The binder covered a largely helical surface of the target, a bacterial TIGR04076 family protein, where aromatic, methionine and proline side chains lay among charged residues and histidines, with loops at the edges.

Target sequence: MSRRPKIKITITDRRGKMGCHRGHHVGEVFDFDEDRGKICPMAMHCAFPYIDILRYGGTIPGQEKGKAEFCCSDADTIMVFEAEIVEQ

The starting design was a 92-residue minibinder: SKQMLIDLLNDIHDDIVEIGNYNLKMTEEKGKELKPENVIRDLSTLQLMITILLQKTSIHSSMDPEVKLSEERIKKLNDLYDEQAKVIKKLQ

All structures and binding effects described here were computed, and none should be taken as an experimental result.

The binder's first helix ran past target Y56, F48 and R36 toward R22, while its second faced target H21, P41 and H45. Each mutant was made from, and compared with, the best design so far, called the incumbent.

If N23H was made in the first helix, the binder was predicted to bind far worse. Binder N23 had hydrogen-bonded to target R22. The ring may have fitted that spot poorly, but the mutant could not be placed reliably on the target, so its contacts were unknown.

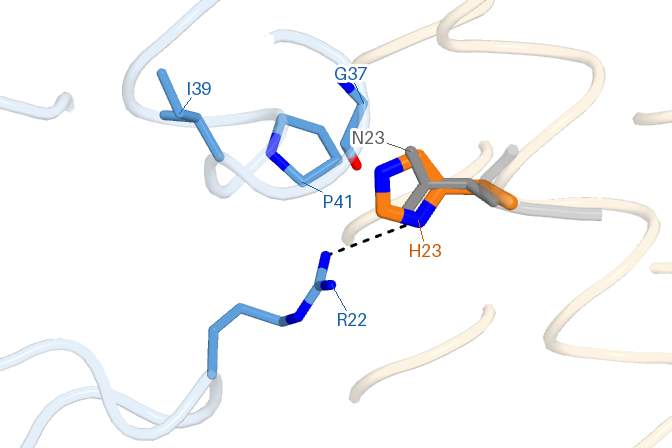
N23H near target R22, G37 and P41, with the old side chain gray, the new one orange and target residues blue. Throughout, dashed lines are the polar contacts of just the one model drawn; the text goes by what most predictions agree on, which may be fewer bonds.

Between the incumbent and the M26E mutant, neither was the better predicted binder. Methionine had rested against target R22, whereas glutamate found no lasting partner despite its complementary charge. Elsewhere, binder I12 settled against target D52. The mutation was not kept.

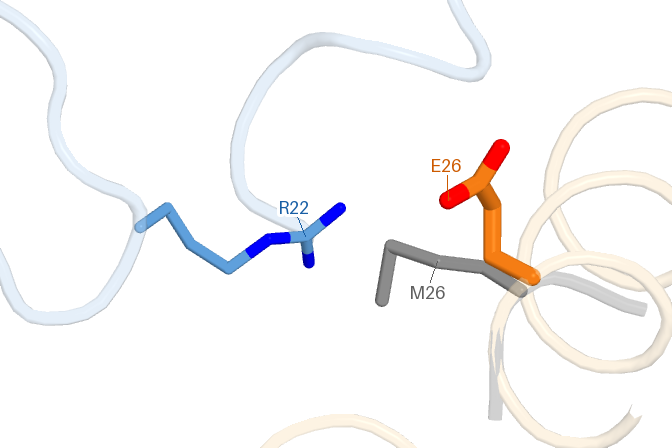
M26E beside target R22.

The binder with L46R fell far short of the incumbent in predicted binding. This second-helix leucine had lain against target P41, and the mutant had no dependable bound arrangement. A long, charged side chain probably suited that nonpolar contact badly.

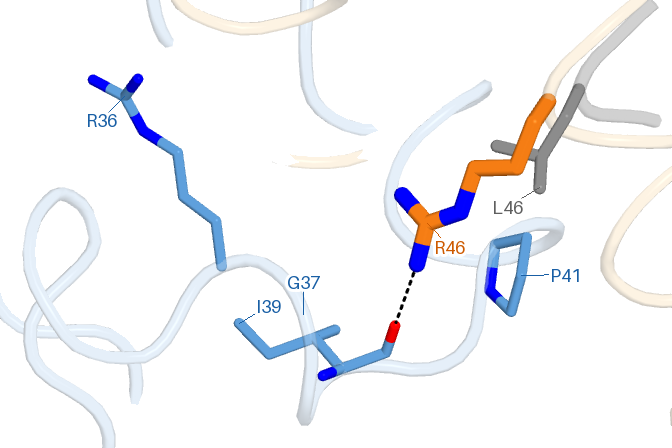
L46R with target R36, G37, I39 and P41.

Incorporating L8F and I16Q left the expected affinity about the same, and neither was retained. Phenylalanine covered target D52 and Y56 as leucine had, while glutamine gave up the isoleucine's contact with target F48. Either both changes mattered little or their effects offset each other.

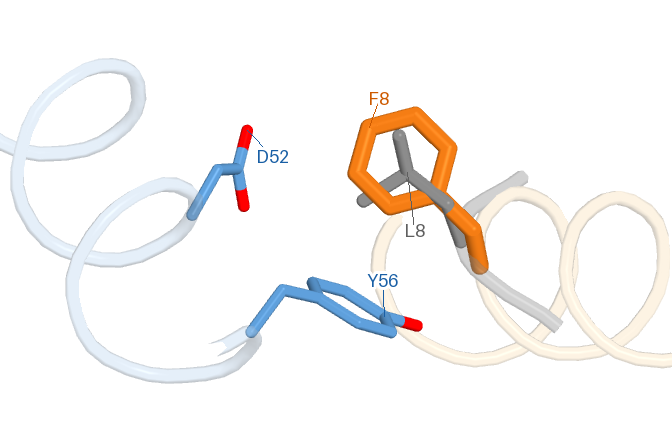
L8F against target D52 and Y56.

When D42E was introduced, modelled binding held steady, so the incumbent stayed. Glutamate preserved the hydrogen bond to target H21, the salt bridge to target R22 and the contact with target P41. The site apparently accommodated a carboxylate on a longer side chain.

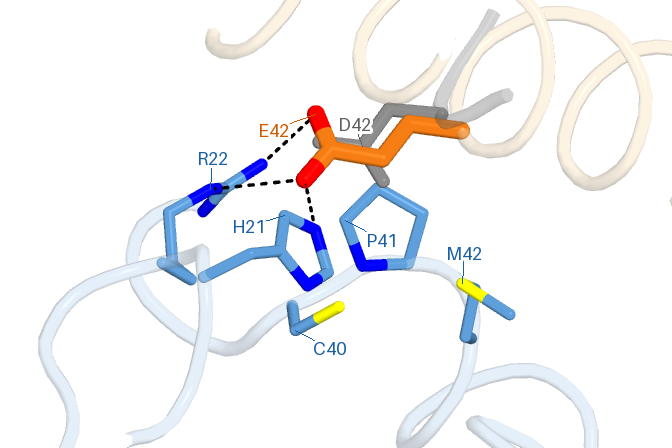
D42E among target H21, R22 and P41.

The binder bearing I12R was predicted to outperform the incumbent by a wide margin. Isoleucine, on the first helix, had only grazed target D52. Arginine formed a salt bridge with it, lay along target F48 and hydrogen-bonded to that residue's backbone. Its long stem and charged tip seemed to suit this mixed surface well enough to outweigh the nearby positive charge of target R55. I12R was carried forward.

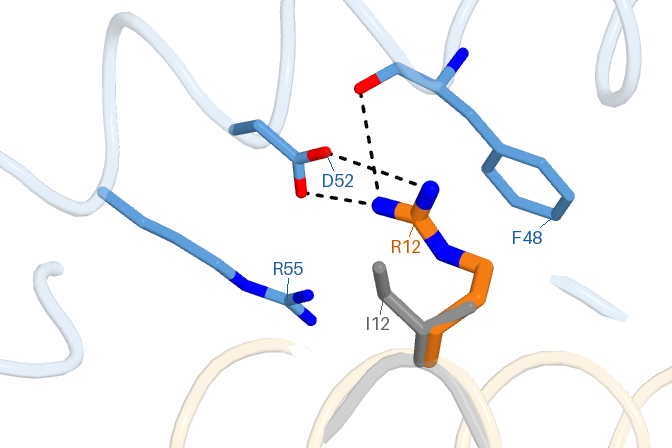
I12R with target F48, D52 and R55.

If L8A and E18D were added together, the binder was expected to bind better, and both joined the incumbent. Alanine still touched target Y56 but no longer target D52, the partner of binder R12. Aspartate kept the contact with target R36 and added a salt bridge to it. The shorter acid may have positioned its charge better, though neither mutation was tested alone.

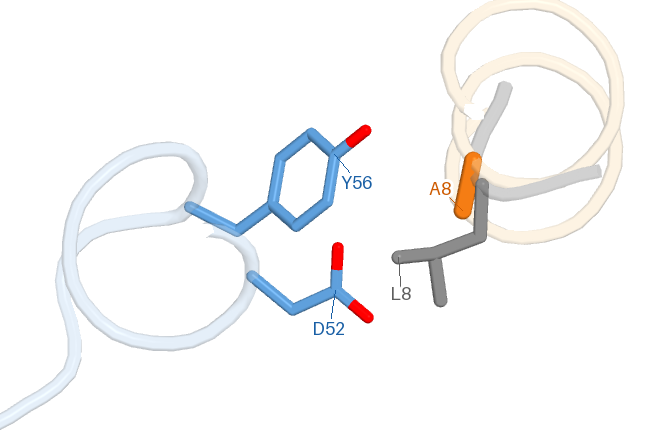
L8A near target D52 and Y56.

Of the incumbent and the N23L mutant, the better predicted binder was the incumbent. Binder N23 by then hydrogen-bonded to both target R22 and the backbone of target G37. Leucine, similar in size but unable to make such bonds, merely brushed target P41, which suggested that the polar amide mattered.

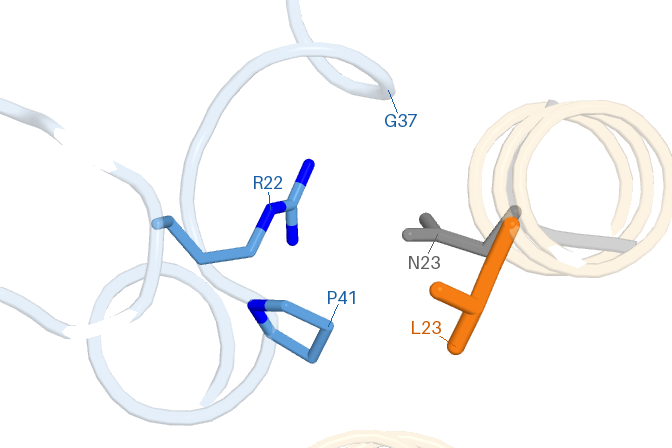
N23L with target R22, G37 and P41.

The binder with N23Q and D42M underperformed the incumbent in the predictions. Glutamine still bonded to target R22 but missed the backbone of target G37. Methionine lay against target R22, C40 and P41, giving up the aspartate's salt bridge and its hydrogen bond to target H21. New packing apparently failed to replace the polar contacts, although the cost could not be divided between the mutations.

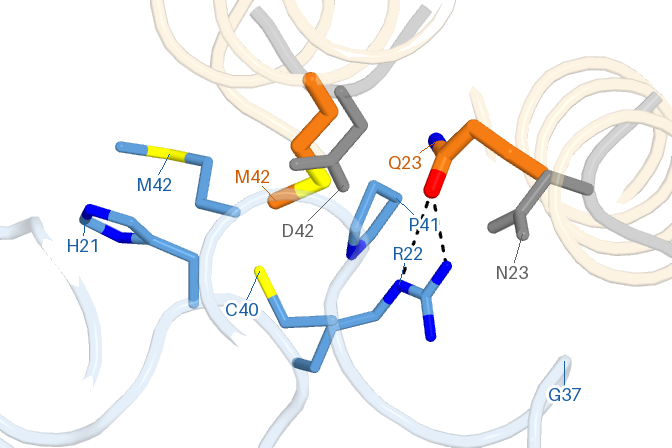
D42M and N23Q among target H21, R22, G37, C40 and P41.

Incorporating I52Y made no real difference to computed affinity, and it was set aside. The second-helix isoleucine had scarcely reached target H45. Tyrosine leaned against it, but the added contact alone seemed to be worth little.

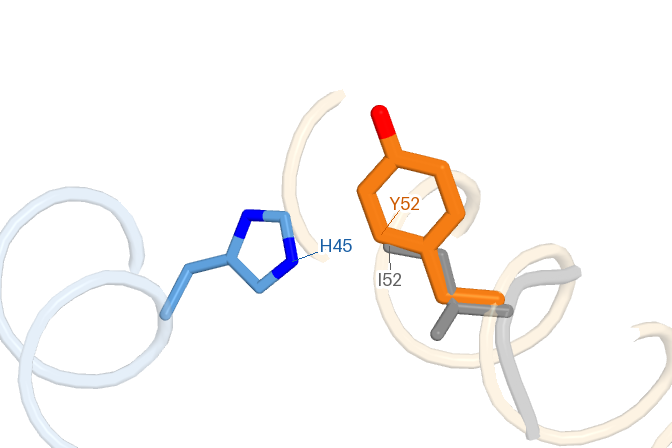
I52Y beside target H45.

When D15Q was introduced, predicted binding declined sharply. Binder D15 had formed salt bridges with target R4, R36 and R55. Glutamine touched target F32 and R36 but had no charge to offer, and binder D11 also lost its hydrogen bond to target Y56. The arginine cluster most likely needed a negative charge in its midst.

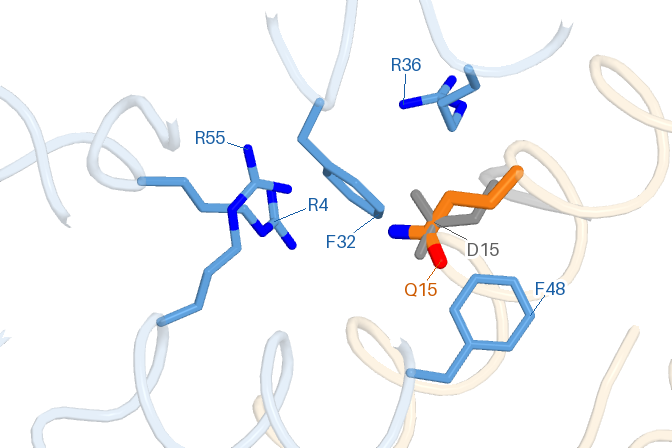
D15Q with target R4, F32, R36 and R55.

The binder bearing R12K and T45I was predicted to perform like the incumbent, and the pair was not adopted. Lysine maintained the salt bridge to target D52 and the contact with target F48, suggesting that either long, basic residue could serve. Isoleucine added target M42 to the threonine's contacts with target P41 and H45, while binder I16 and M49 lost touch with target F48.

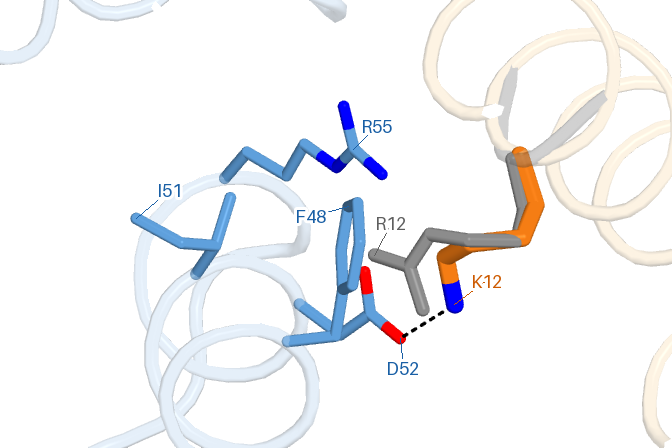
R12K with target F48, D52 and R55.

If D42E was made again, now alongside A8, R12 and D18 in the binder, modelled binding was about equally good. Glutamate once more held the polar links to target H21 and R22, consistent with the acid group mattering more than its reach. Aspartate stayed.

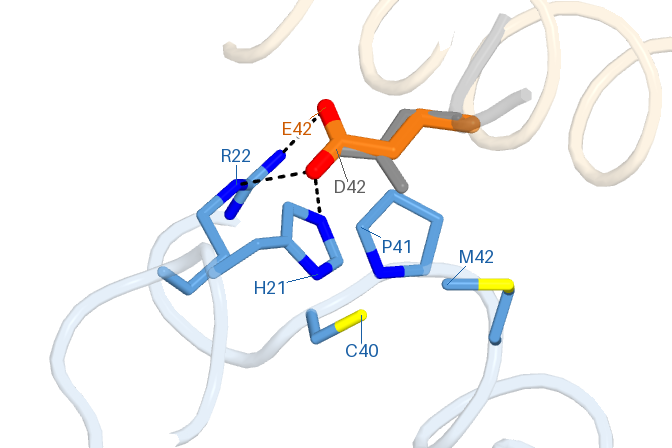
D42E near target H21, R22, P41 and M42.

Between the D11Q mutant and the incumbent, the predictions favored the incumbent. Binder D11 had made salt bridges to target R3 and R4 and a hydrogen bond to target Y56. Glutamine managed only a hydrogen bond to target R4, and binder D15 lost its own bridge to that arginine. This basic edge also appeared to prefer an acid.

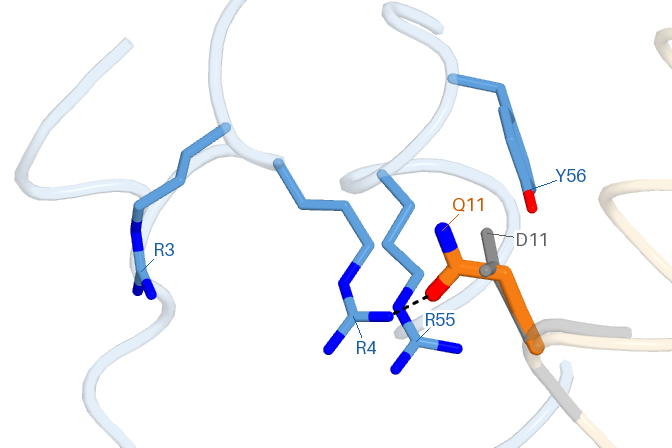
D11Q with target R3, R4 and Y56.

The binder with R41N matched the incumbent in predicted binding and was not taken further. Arginine had rested on target M42, whereas asparagine made no consistent contact, so that packing probably contributed little.

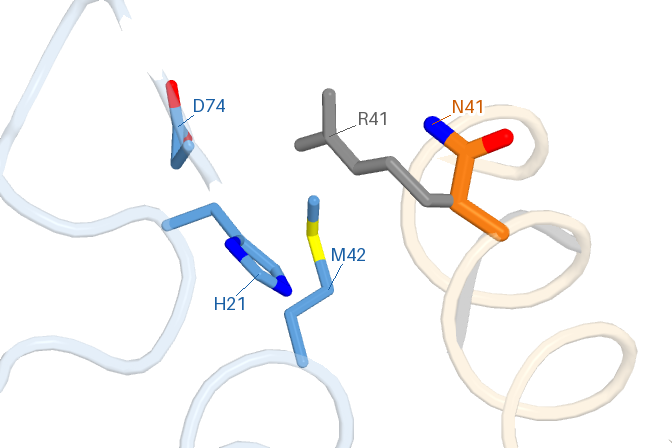
R41N near target H21, M42 and D74.

Incorporating R12L and D42N greatly reduced the expected affinity. Leucine still lay on target F48, and asparagine still hydrogen-bonded to target H21, but the salt bridges to target D52 and R22 were gone. Lost charge pairing was the likely cause. The earlier I12R result implicated binder position 12, while the share due to D42N remained unknown.

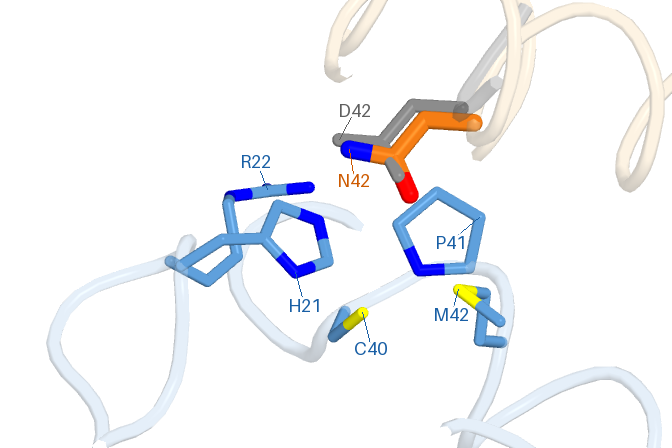
D42N among target H21, R22 and P41.

When I52E was introduced, computed binding improved, and the mutant became the incumbent. Where isoleucine had hardly met target H45, glutamate both lay against it and hydrogen-bonded to it. Binder D15 also regained contact with target F48. Since tyrosine had reached the same histidine without benefit, the hydrogen bond was a plausible source of the gain.

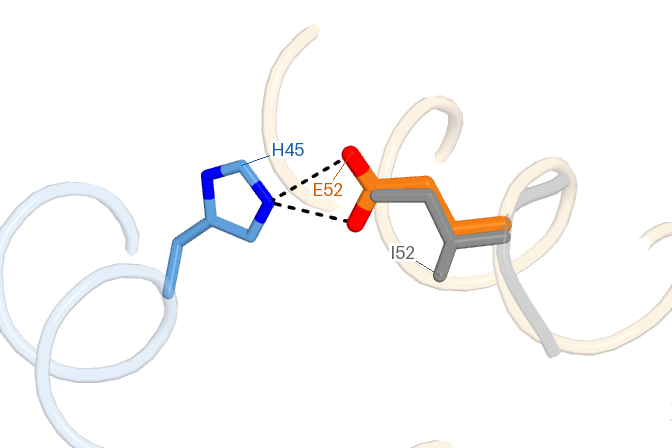
I52E beside target H45.

The binder bearing N23K was predicted to underperform the incumbent. Lysine touched target P41 but lost the asparagine's hydrogen bonds to target R22 and G37. Nearby, binder D42 lost its bond to target H21, and binder M26 and N38 lost their contacts with the same loop. A longer, positive side chain near target R22 may have unsettled this whole corner.

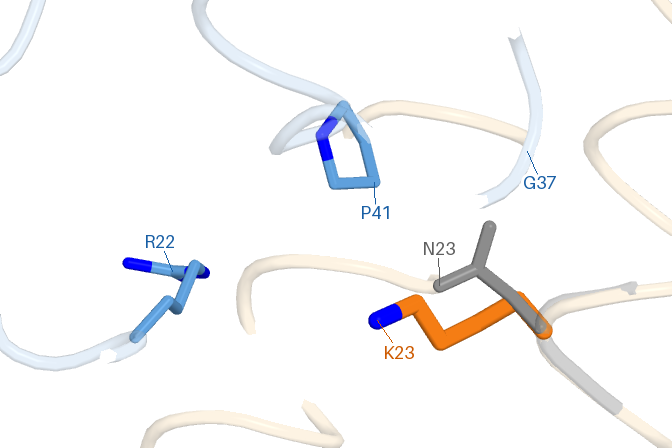
N23K with target R22, G37 and P41.

The best design overall carried L8A, I12R, E18D and I52E. It was predicted to bind far better than the start, with a confidently modelled interface.

Final sequence: SKQMLIDALNDRHDDIVDIGNYNLKMTEEKGKELKPENVIRDLSTLQLMITELLQKTSIHSSMDPEVKLSEERIKKLNDLYDEQAKVIKKLQ

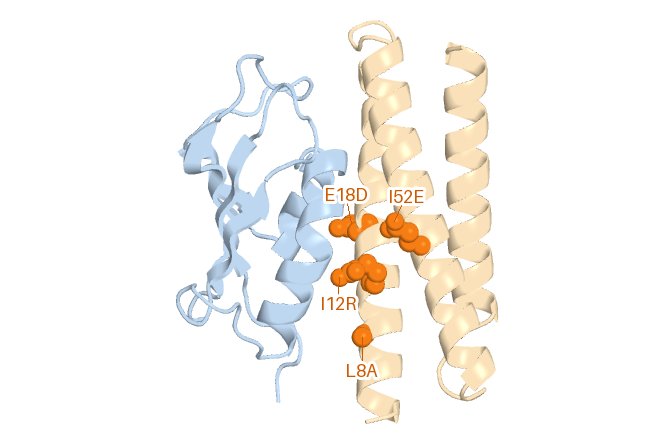
The whole final complex, with the target pale blue, the binder pale orange and side chains that differ from the start as orange spheres.

Taken together, the predictions favored a binder that answered the target's charges. On the first helix, that meant acids at positions 11 and 15 facing the target's arginines, and a long, basic side chain at 12 to cross target F48 and pair with target D52. Alanine at binder position 8 and aspartate at 18 were favored as a pair. Binder position 23 preferred asparagine, which could bond to both target R22 and the backbone of target G37.

On the second helix, the predictions favored either acid at 42 for target H21 and R22, leucine over arginine at 46 against target P41, and glutamate at 52 to bond with target H45. Binder I19 and M49 supplied nonpolar contact around target M44 and F48 but were never varied, while binder positions 26 and 41 tolerated the substitutions tried. The changes to avoid in the binder were neutralizing 11 or 15, putting a nonpolar residue at 12, placing arginine at 46, and replacing N23 with histidine, leucine or lysine. Removing the charge at 42 also looked unfavorable, though it was only tried alongside other mutations.